Engineer: The target is a cupin domain-containing protein from Lachnospiraceae, possibly just one domain of it: MVMDKYVWVRRPGEQQKVLLETCPTWEHDPDQWTCSDEAEEESFLVVEGRAYVELRDGTRFRFSAGDLVTFPVHKAGDWTWVVEEKIKKHYIYNLDK

The starting design is an 85-residue minibinder: NELERLREKYIISAVDRFIERVKNRPVLQKWEKTQARSLIATLLENIGKSEAYAEAYIRLALFMYKIHKKQGDDEEALYYLRLLQ

The two are predicted to dock like this:
């Protein structure tokens, strides 16, 4: 079985959307930075803006308003965040656990 | 009710995950500082709803005070210290 451990971008189910819309928010103006170590899976619903993450091999995962995004467990430097339009998201750890 | 219990669980988890992620960092990045401020605001909005929110508010504020003092950011440390008064 081939495991996809990279970023997963999809549209949320209705229950996921309801839950995520009540979760903590985070927002950031256009900028870029490299990711930190993260020991747990993060899922977030983007409600405004657009961004992408770029892996070391140049692969990009883009997301924007309406997308549900899941970041796997990762290490510092695995990707670079690039915010193209001020992004606002609701986030949660271990959504499917 | 059940949605509120899940919301509380996930907010508290976000606080604990944030602390765990940054506790050994030599310098906080801008997005991390922004995340901490957003969590404080969320906790404050909910602080009267349960002791778990109040406890997490104090826990995060104290942690942020200590880490900013350790890193020499006295202005940011003062912000969090005032939240504890």
């Amino acid at each position: 079985m081939v495991m996809d451990k990279y970023v997963w971008v999809r549209r949320p189910g209705e229950q996921q959307k309801v839950l995520l819309e009540t979760c903590p928010t985070w927002e950031h103006d256009p900028d870029q930075w490299t990711c930190s170590d993260e020991a747990e899976e993060e899922s977030f619903l983007v409600v405004e803006g657009r961004a992408y993450v770029e892996l070391r091999d140049g692969t990009r995962f883009r997301f924007s308003a309406g997308d549900l995004v899941t970041f796997p467990v990762h290490k510092a430097g695995d990707w670079t965040w690039v915010v193209e339009e001020k992004i606002k998201k609701h986030y949660i750890y271990n959504l499917d656990k | 009710n059940e949605l509120e219990r899940l919301r509380e669980k996930y907010i508290i988890s976000a606080v604990d995950r944030f602390i765990e992620r940054v506790k050994n960092r030599p310098v906080l990045q801008k997005w991390e500082k922004t995340q901490a401020r957003s969590l404080i605001a969320t906790l404050l909005e909910n602080i009267g709803k349960s002791e778990a929110y109040a406890e997490a508010y104090i826990r995060l504020a104290l942690f942020m005070y200590k880490i900013h003092k350790k890193q020499g950011d006295d202005e940011e440390a003062l912000y969090y210290l005032r939240l504890l008064q």

How does it sit?

Analyst: Every structure and binding outcome here is computed, not measured. The binder's first helix lies across target Leu19, Thr22 and Pro24, with arginines reaching target Glu38 and Glu40. A loop touches target Ser36, and the second helix rests against target Trp26, His28, Trp33 and Tyr91.

Engineer: Take alanine in place of the binder's Leu44, a second-helix residue with no steady target contact. Is that a predicted downgrade?

Analyst: No, an upgrade, and it is kept. Ala44 makes no steady contact either, and binder Ile11 leaves target Pro24, so the contacts don't explain the gain.

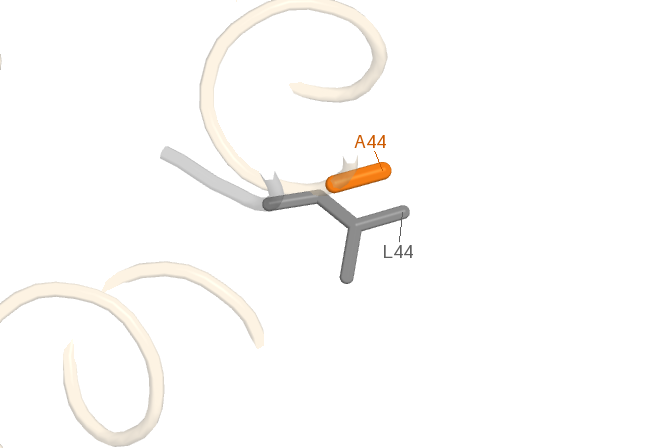
Alanine in place of Leu44, with the old side chain gray and the new one orange; target residues, blue in these close-ups, are too distant to appear. Each close-up shows one of several predicted models, with close polar atoms joined by dashes; only those that persist from model to model count as bonds in the text.

Engineer: On that design, try threonine in place of Glu32 and histidine in place of Thr34. These second-helix residues only graze the target, the first at Ser36, the second at Trp26 and Glu27. Weaker or stronger?

Analyst: Predicted much weaker, with no reliable placement on the target. Histidine may crowd the site, but either replacement could be responsible.

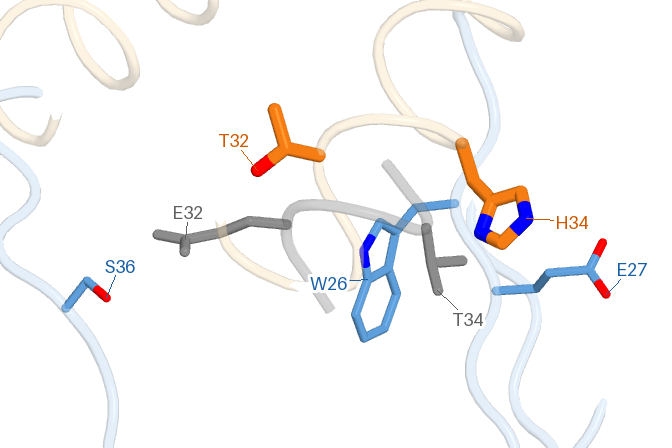
Threonine at 32 and histidine at 34, with target Trp26, Glu27 and Ser36.

Engineer: Characterise histidine in place of Tyr10, which lies in the first helix against target Leu19, Cys23 and Ile92.

Analyst: Greatly improved predicted binding, so it stays. His10 still meets Cys23 and Ile92 and adds a hydrogen bond to target Thr22. The smaller polar ring seems better placed to reach that threonine.

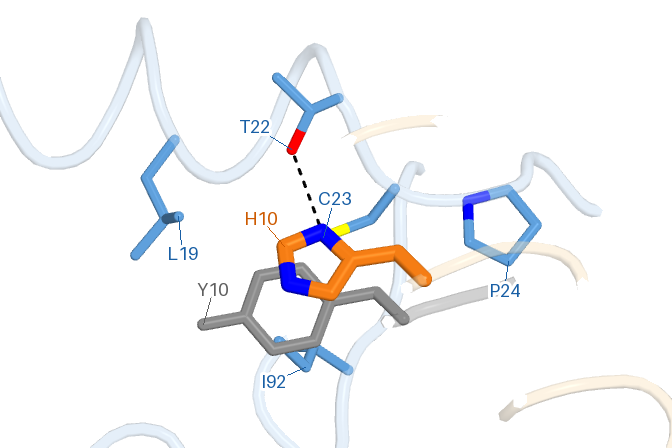
Histidine at 10, with target Leu19, Thr22, Cys23 and Ile92.

Engineer: Trp31, in the second helix, presses against target Trp26 and Trp33, and its backbone hydrogen-bonds to Trp26. Is glycine in its place a downgrade from the best design so far?

Analyst: Yes, a large predicted one. Gly31 only brushes Trp26. The aromatic packing and backbone bond both disappear, which probably loosens this end of the helix.

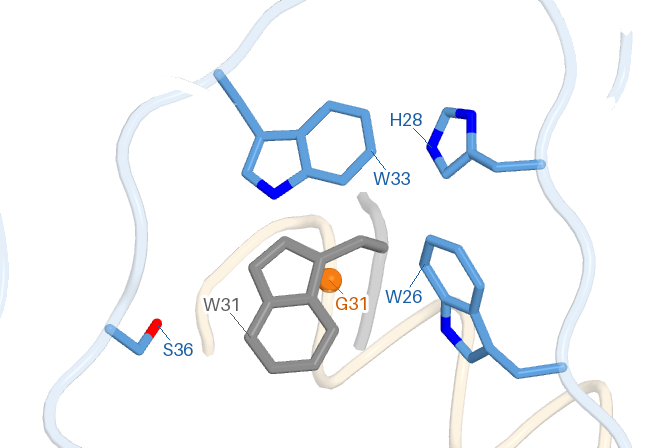
Glycine at 31, with target Trp26, His28 and Trp33.

Engineer: Consider histidine in place of Arg17 and tryptophan in place of Gln35. Arg17, in the first helix, forms a salt bridge with target Glu40 and touches Tyr93. Gln35, in the second, meets target Trp26 and hydrogen-bonds to Tyr91. Weaker or stronger?

Analyst: Weaker, by prediction. Trp35 keeps the same partners, while His17 trades the salt bridge for a hydrogen bond to target Glu38. Lost charge may matter, though neither replacement is isolated.

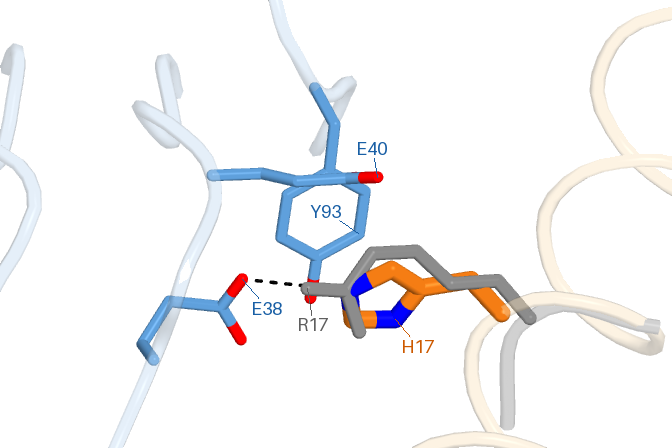
Histidine at 17, with target Glu38, Glu40 and Tyr93.

Engineer: Characterise arginine in place of Lys30 with aspartate in place of Glu32. Lys30, in the second helix, touches target His28 and pairs with Asp31; Glu32 now has no steady partner.

Analyst: Severely impaired predicted binding. Arg30 keeps the salt bridge but leaves His28, Asp32 finds no partner, and binder Trp31 loses its backbone bond to target Trp26. The pair may unsettle the start of the helix.

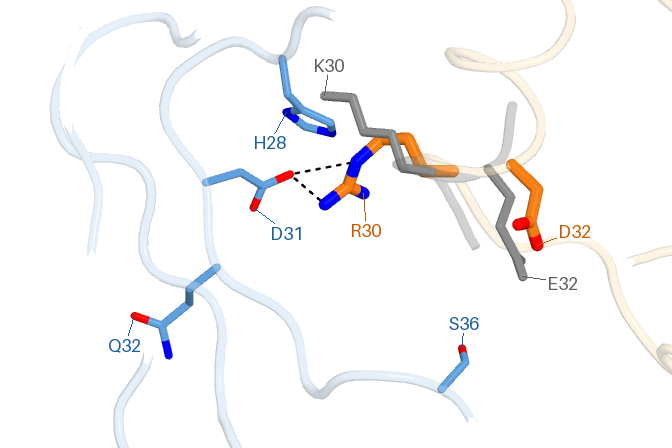
Arginine at 30 and aspartate at 32, with target His28, Asp31 and Ser36.

Engineer: Is alanine in place of Leu39, which rests on target Pro24 from the second helix, a downgrade?

Analyst: Yes, a steep one in the prediction. Ala39 has no steady contact and is probably too short to cover the proline's nonpolar ring.

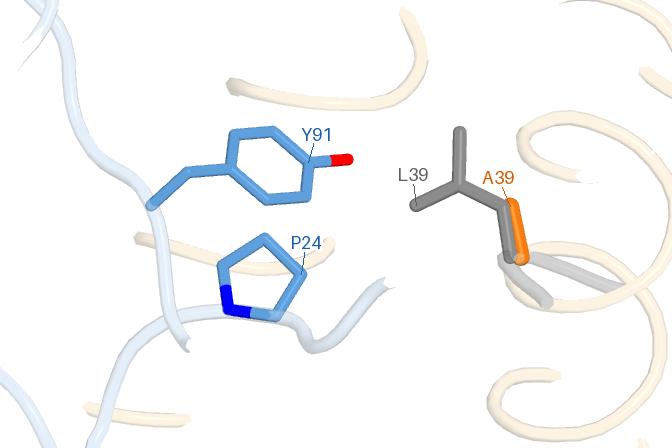
Alanine at 39, with target Pro24 and Tyr91.

Engineer: Weaker or stronger with leucine in place of Arg7, which leans on target Thr22 from the first helix?

Analyst: Predicted far weaker, and the binder's placement becomes uncertain. A long polar side chain may suit this edge better, but one lost contact hardly explains so much.

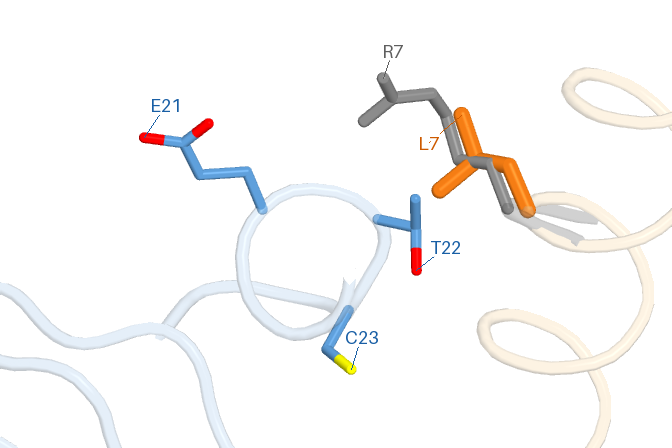
Leucine at 7, overlaid on the earlier design's pose, with target Glu21, Thr22 and Cys23.

Engineer: Characterise glutamine in place of Arg17 with glutamate in place of Gln29. Arg17 meets target Glu40 and Tyr93; Gln29, in the loop, hydrogen-bonds to target Ser36 and the backbone of target Thr34.

Analyst: Badly impaired predicted binding. Both new residues merely skim those partners. Together they make the binder more negative beside an acidic surface, a plausible cost.

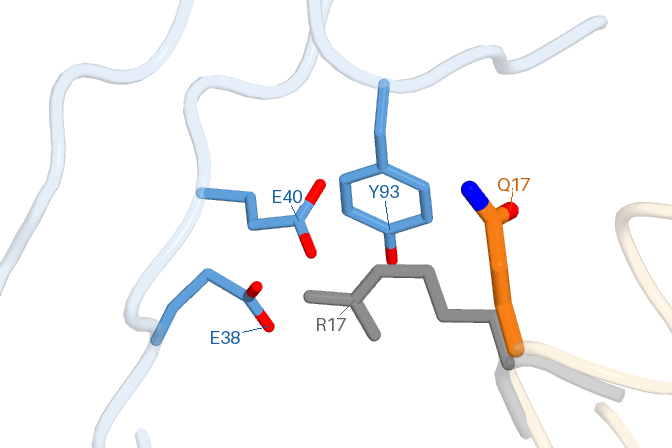
Glutamine at 17, with target Glu38, Glu40 and Tyr93.

Engineer: Take methionine in place of Arg17 and arginine in place of Lys30, both currently salt-bridged, to target Glu40 and Asp31 respectively. A downgrade?

Analyst: No, essentially a lateral move in predicted binding, and it isn't kept. Met17 lies against target Glu40 and Tyr93, and Arg30 pairs with Asp31. Packing by a long side chain may substitute for charge at 17. Arg30 looks tolerable here, casting suspicion on Asp32 earlier.

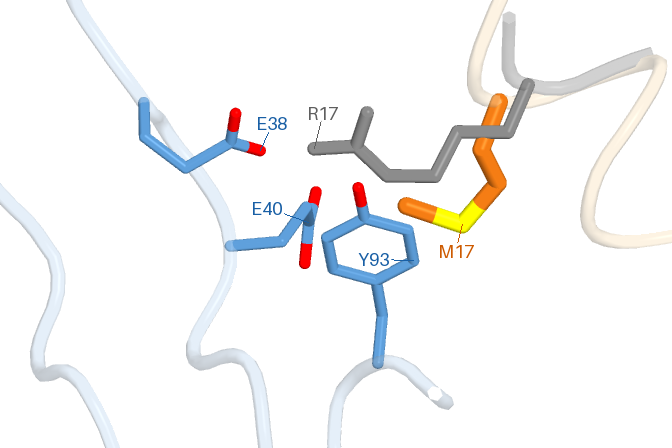
Methionine at 17, with target Glu38, Glu40 and Tyr93.

Engineer: Now tyrosine in place of Leu3 and valine in place of Ser38. Leu3, in the first helix, grazes target Val18 and Thr22; Ser38, in the second, grazes the target strand from Thr25 to Glu27. Weaker or stronger?

Analyst: Much weaker in the prediction, with no dependable pose. Both add bulk and might crowd the target, but their effects can't be separated.

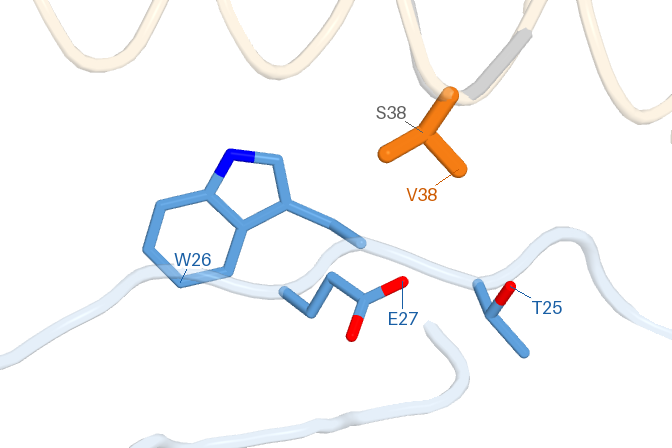
Valine at 38, overlaid on the earlier design's pose, with target Thr25, Trp26 and Glu27.

Engineer: Characterise glycine in place of Trp31 together with serine in place of Thr34. Trp31 contacts target Trp26 and Trp33, while Thr34 skims Trp26 and Glu27.

Analyst: Improved predicted binding, and both carry forward. Gly31 holds the backbone bond to Trp26, while Ser34 hydrogen-bonds to Trp26 and touches target His28. Since glycine alone did poorly, the smaller residue at 34 apparently compensates, perhaps letting the helix settle closer.

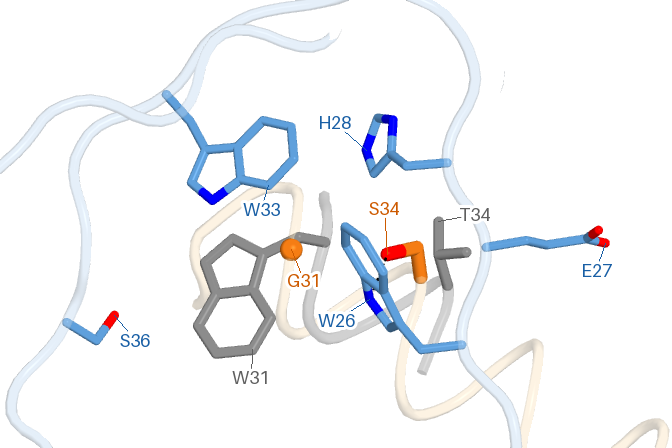
Glycine at 31 and serine at 34, with target Trp26, His28 and Trp33.

Engineer: Next, methionine in place of Glu32 and alanine in place of Ser34. Those now hydrogen-bond to target Ser36 and Trp26 respectively. Is that variant a downgrade?

Analyst: No, it is predicted to be about level, and the best design so far stands. Met32 grazes Ser36, and Ala34 nestles against target Trp26 and His28. Both hydrogen bonds go, suggesting that smallness matters more at 34 than the hydroxyl.

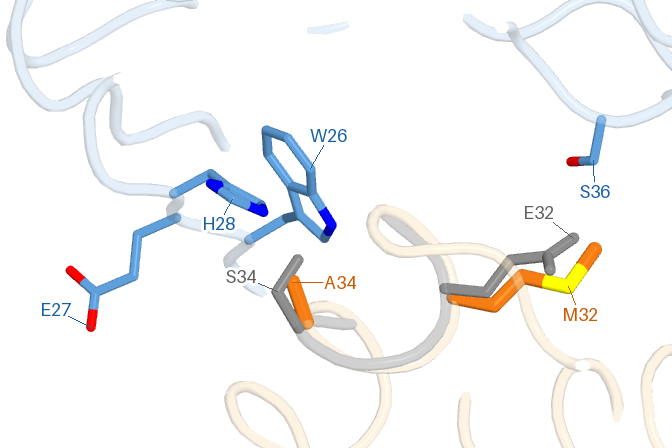
Methionine at 32 and alanine at 34, with target Trp26, His28 and Ser36.

Engineer: Weaker or stronger with proline in place of Arg25, the loop residue that hydrogen-bonds to target Ser36 and the backbone of Asp37?

Analyst: Predicted far weaker, without a trustworthy pose. Proline cannot donate those bonds, and its rigid ring may also distort the loop.

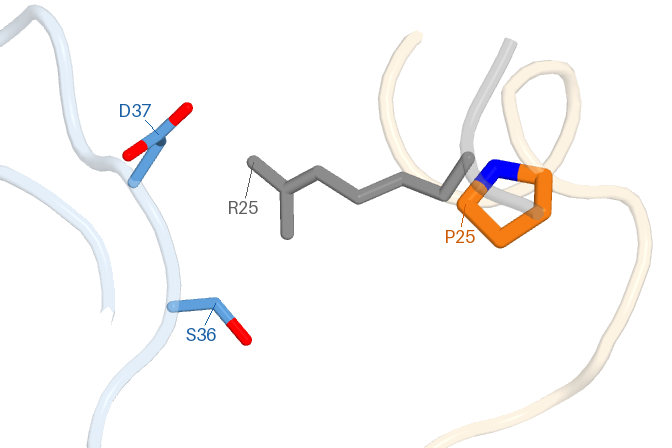
Proline at 25, with target Ser36 and Asp37.

Engineer: Characterise methionine in place of His10, which hydrogen-bonds to target Thr22 and touches Cys23.

Analyst: Impaired predicted binding. Met10 keeps only Cys23. Like tyrosine, it makes no bond to Thr22, which supports that bond as histidine's advantage.

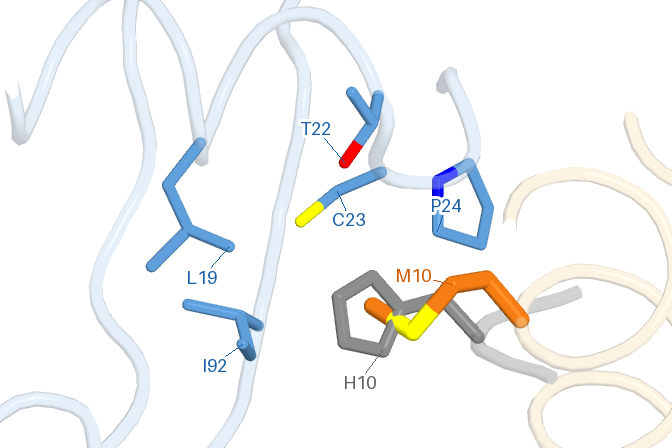
Methionine at 10, with target Thr22, Cys23 and Pro24.

Engineer: Take serine in place of Lys30 and aspartate in place of Thr42. Lys30 pairs with target Asp31 and touches Trp33; Thr42, farther along the second helix, brushes target Thr25. A downgrade?

Analyst: No, a predicted upgrade, and both are kept. Ser30 hydrogen-bonds to target His28 and Asp31 while still touching Trp33. Asp42 bonds to both the backbone and side chain of Thr25. Short polar groups seem to suit this strand, though neither earns the credit alone.

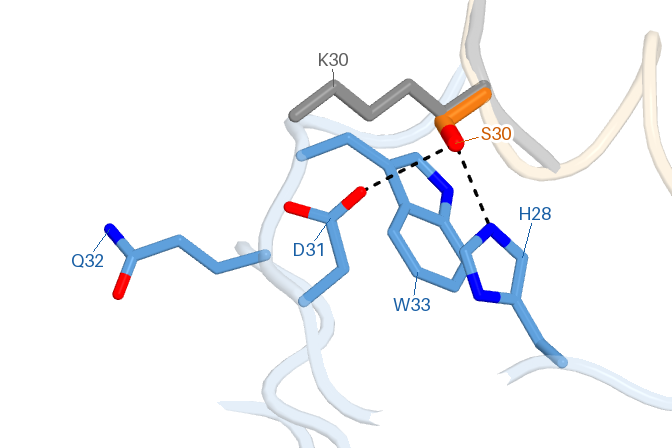
Serine at 30, with target His28, Asp31 and Trp33.

Engineer: Consider isoleucine in place of Arg25 and asparagine in place of Gly31. Arg25 bonds to target Ser36 and Asp37, and Gly31's backbone to target Trp26. Weaker or stronger?

Analyst: Predicted weaker. Asn31 keeps the backbone bond and reaches target Trp33, but Ile25 has no steady contact, and binder Arg21 loses its salt bridge to target Glu38. Losing Arg25 is a likely cause, as with proline, though it isn't isolated here.

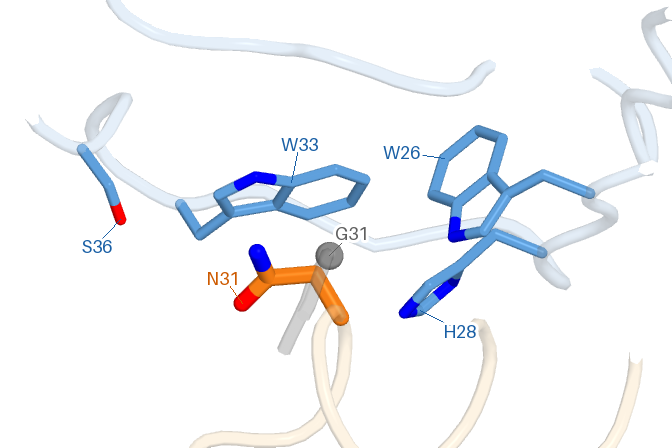
Asparagine at 31, with target Trp26, His28 and Trp33.

Engineer: Which design comes out best overall?

Analyst: The one carrying His10, Ser30, Gly31, Ser34, Asp42 and Ala44. It has a confidently modelled interface and is predicted to bind far better than the start: NELERLREKHIISAVDRFIERVKNRPVLQSGEKSQARSLIADLAENIGKSEAYAEAYIRLALFMYKIHKKQGDDEEALYYLRLLQ

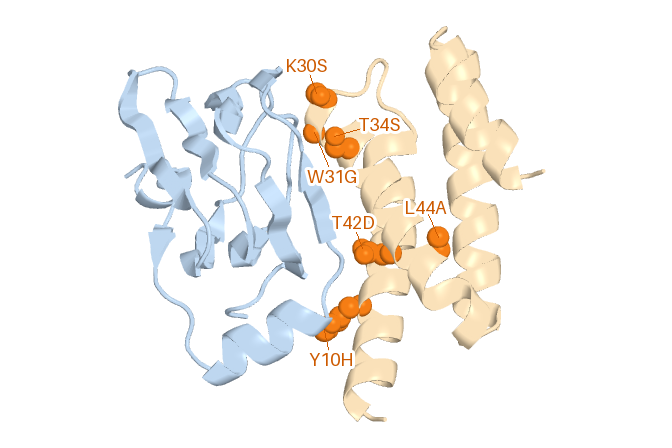
The final complex, with the target pale blue, the binder pale orange and the side chains that differ from the start as orange spheres.

Engineer: What does this target want from a binder?

Analyst: Near target Thr22, the predictions favor histidine at binder position 10 and arginine at 7. Facing the target's stretch from Ser36 to Glu40, they favor Arg25 and long side chains nearby: Arg21 is retained, and 17 takes arginine or perhaps methionine.

Along the target strand from Thr25 to His28, they favor small residues and close hydrogen bonds: Ser30 with Asp42, Gly31 paired with Ser34, and Ser38. Gln35 remains against target Trp26 and Tyr91, and Leu39 is worth keeping even though its contact isn't steady in the final model.

They disfavor proline at 25, leucine at 7, methionine at 10 and glycine at 31 while 34 is still threonine. Added bulk at 34 or 38 and extra negative charge near the acidic loop also look risky, although that evidence comes only from paired replacements.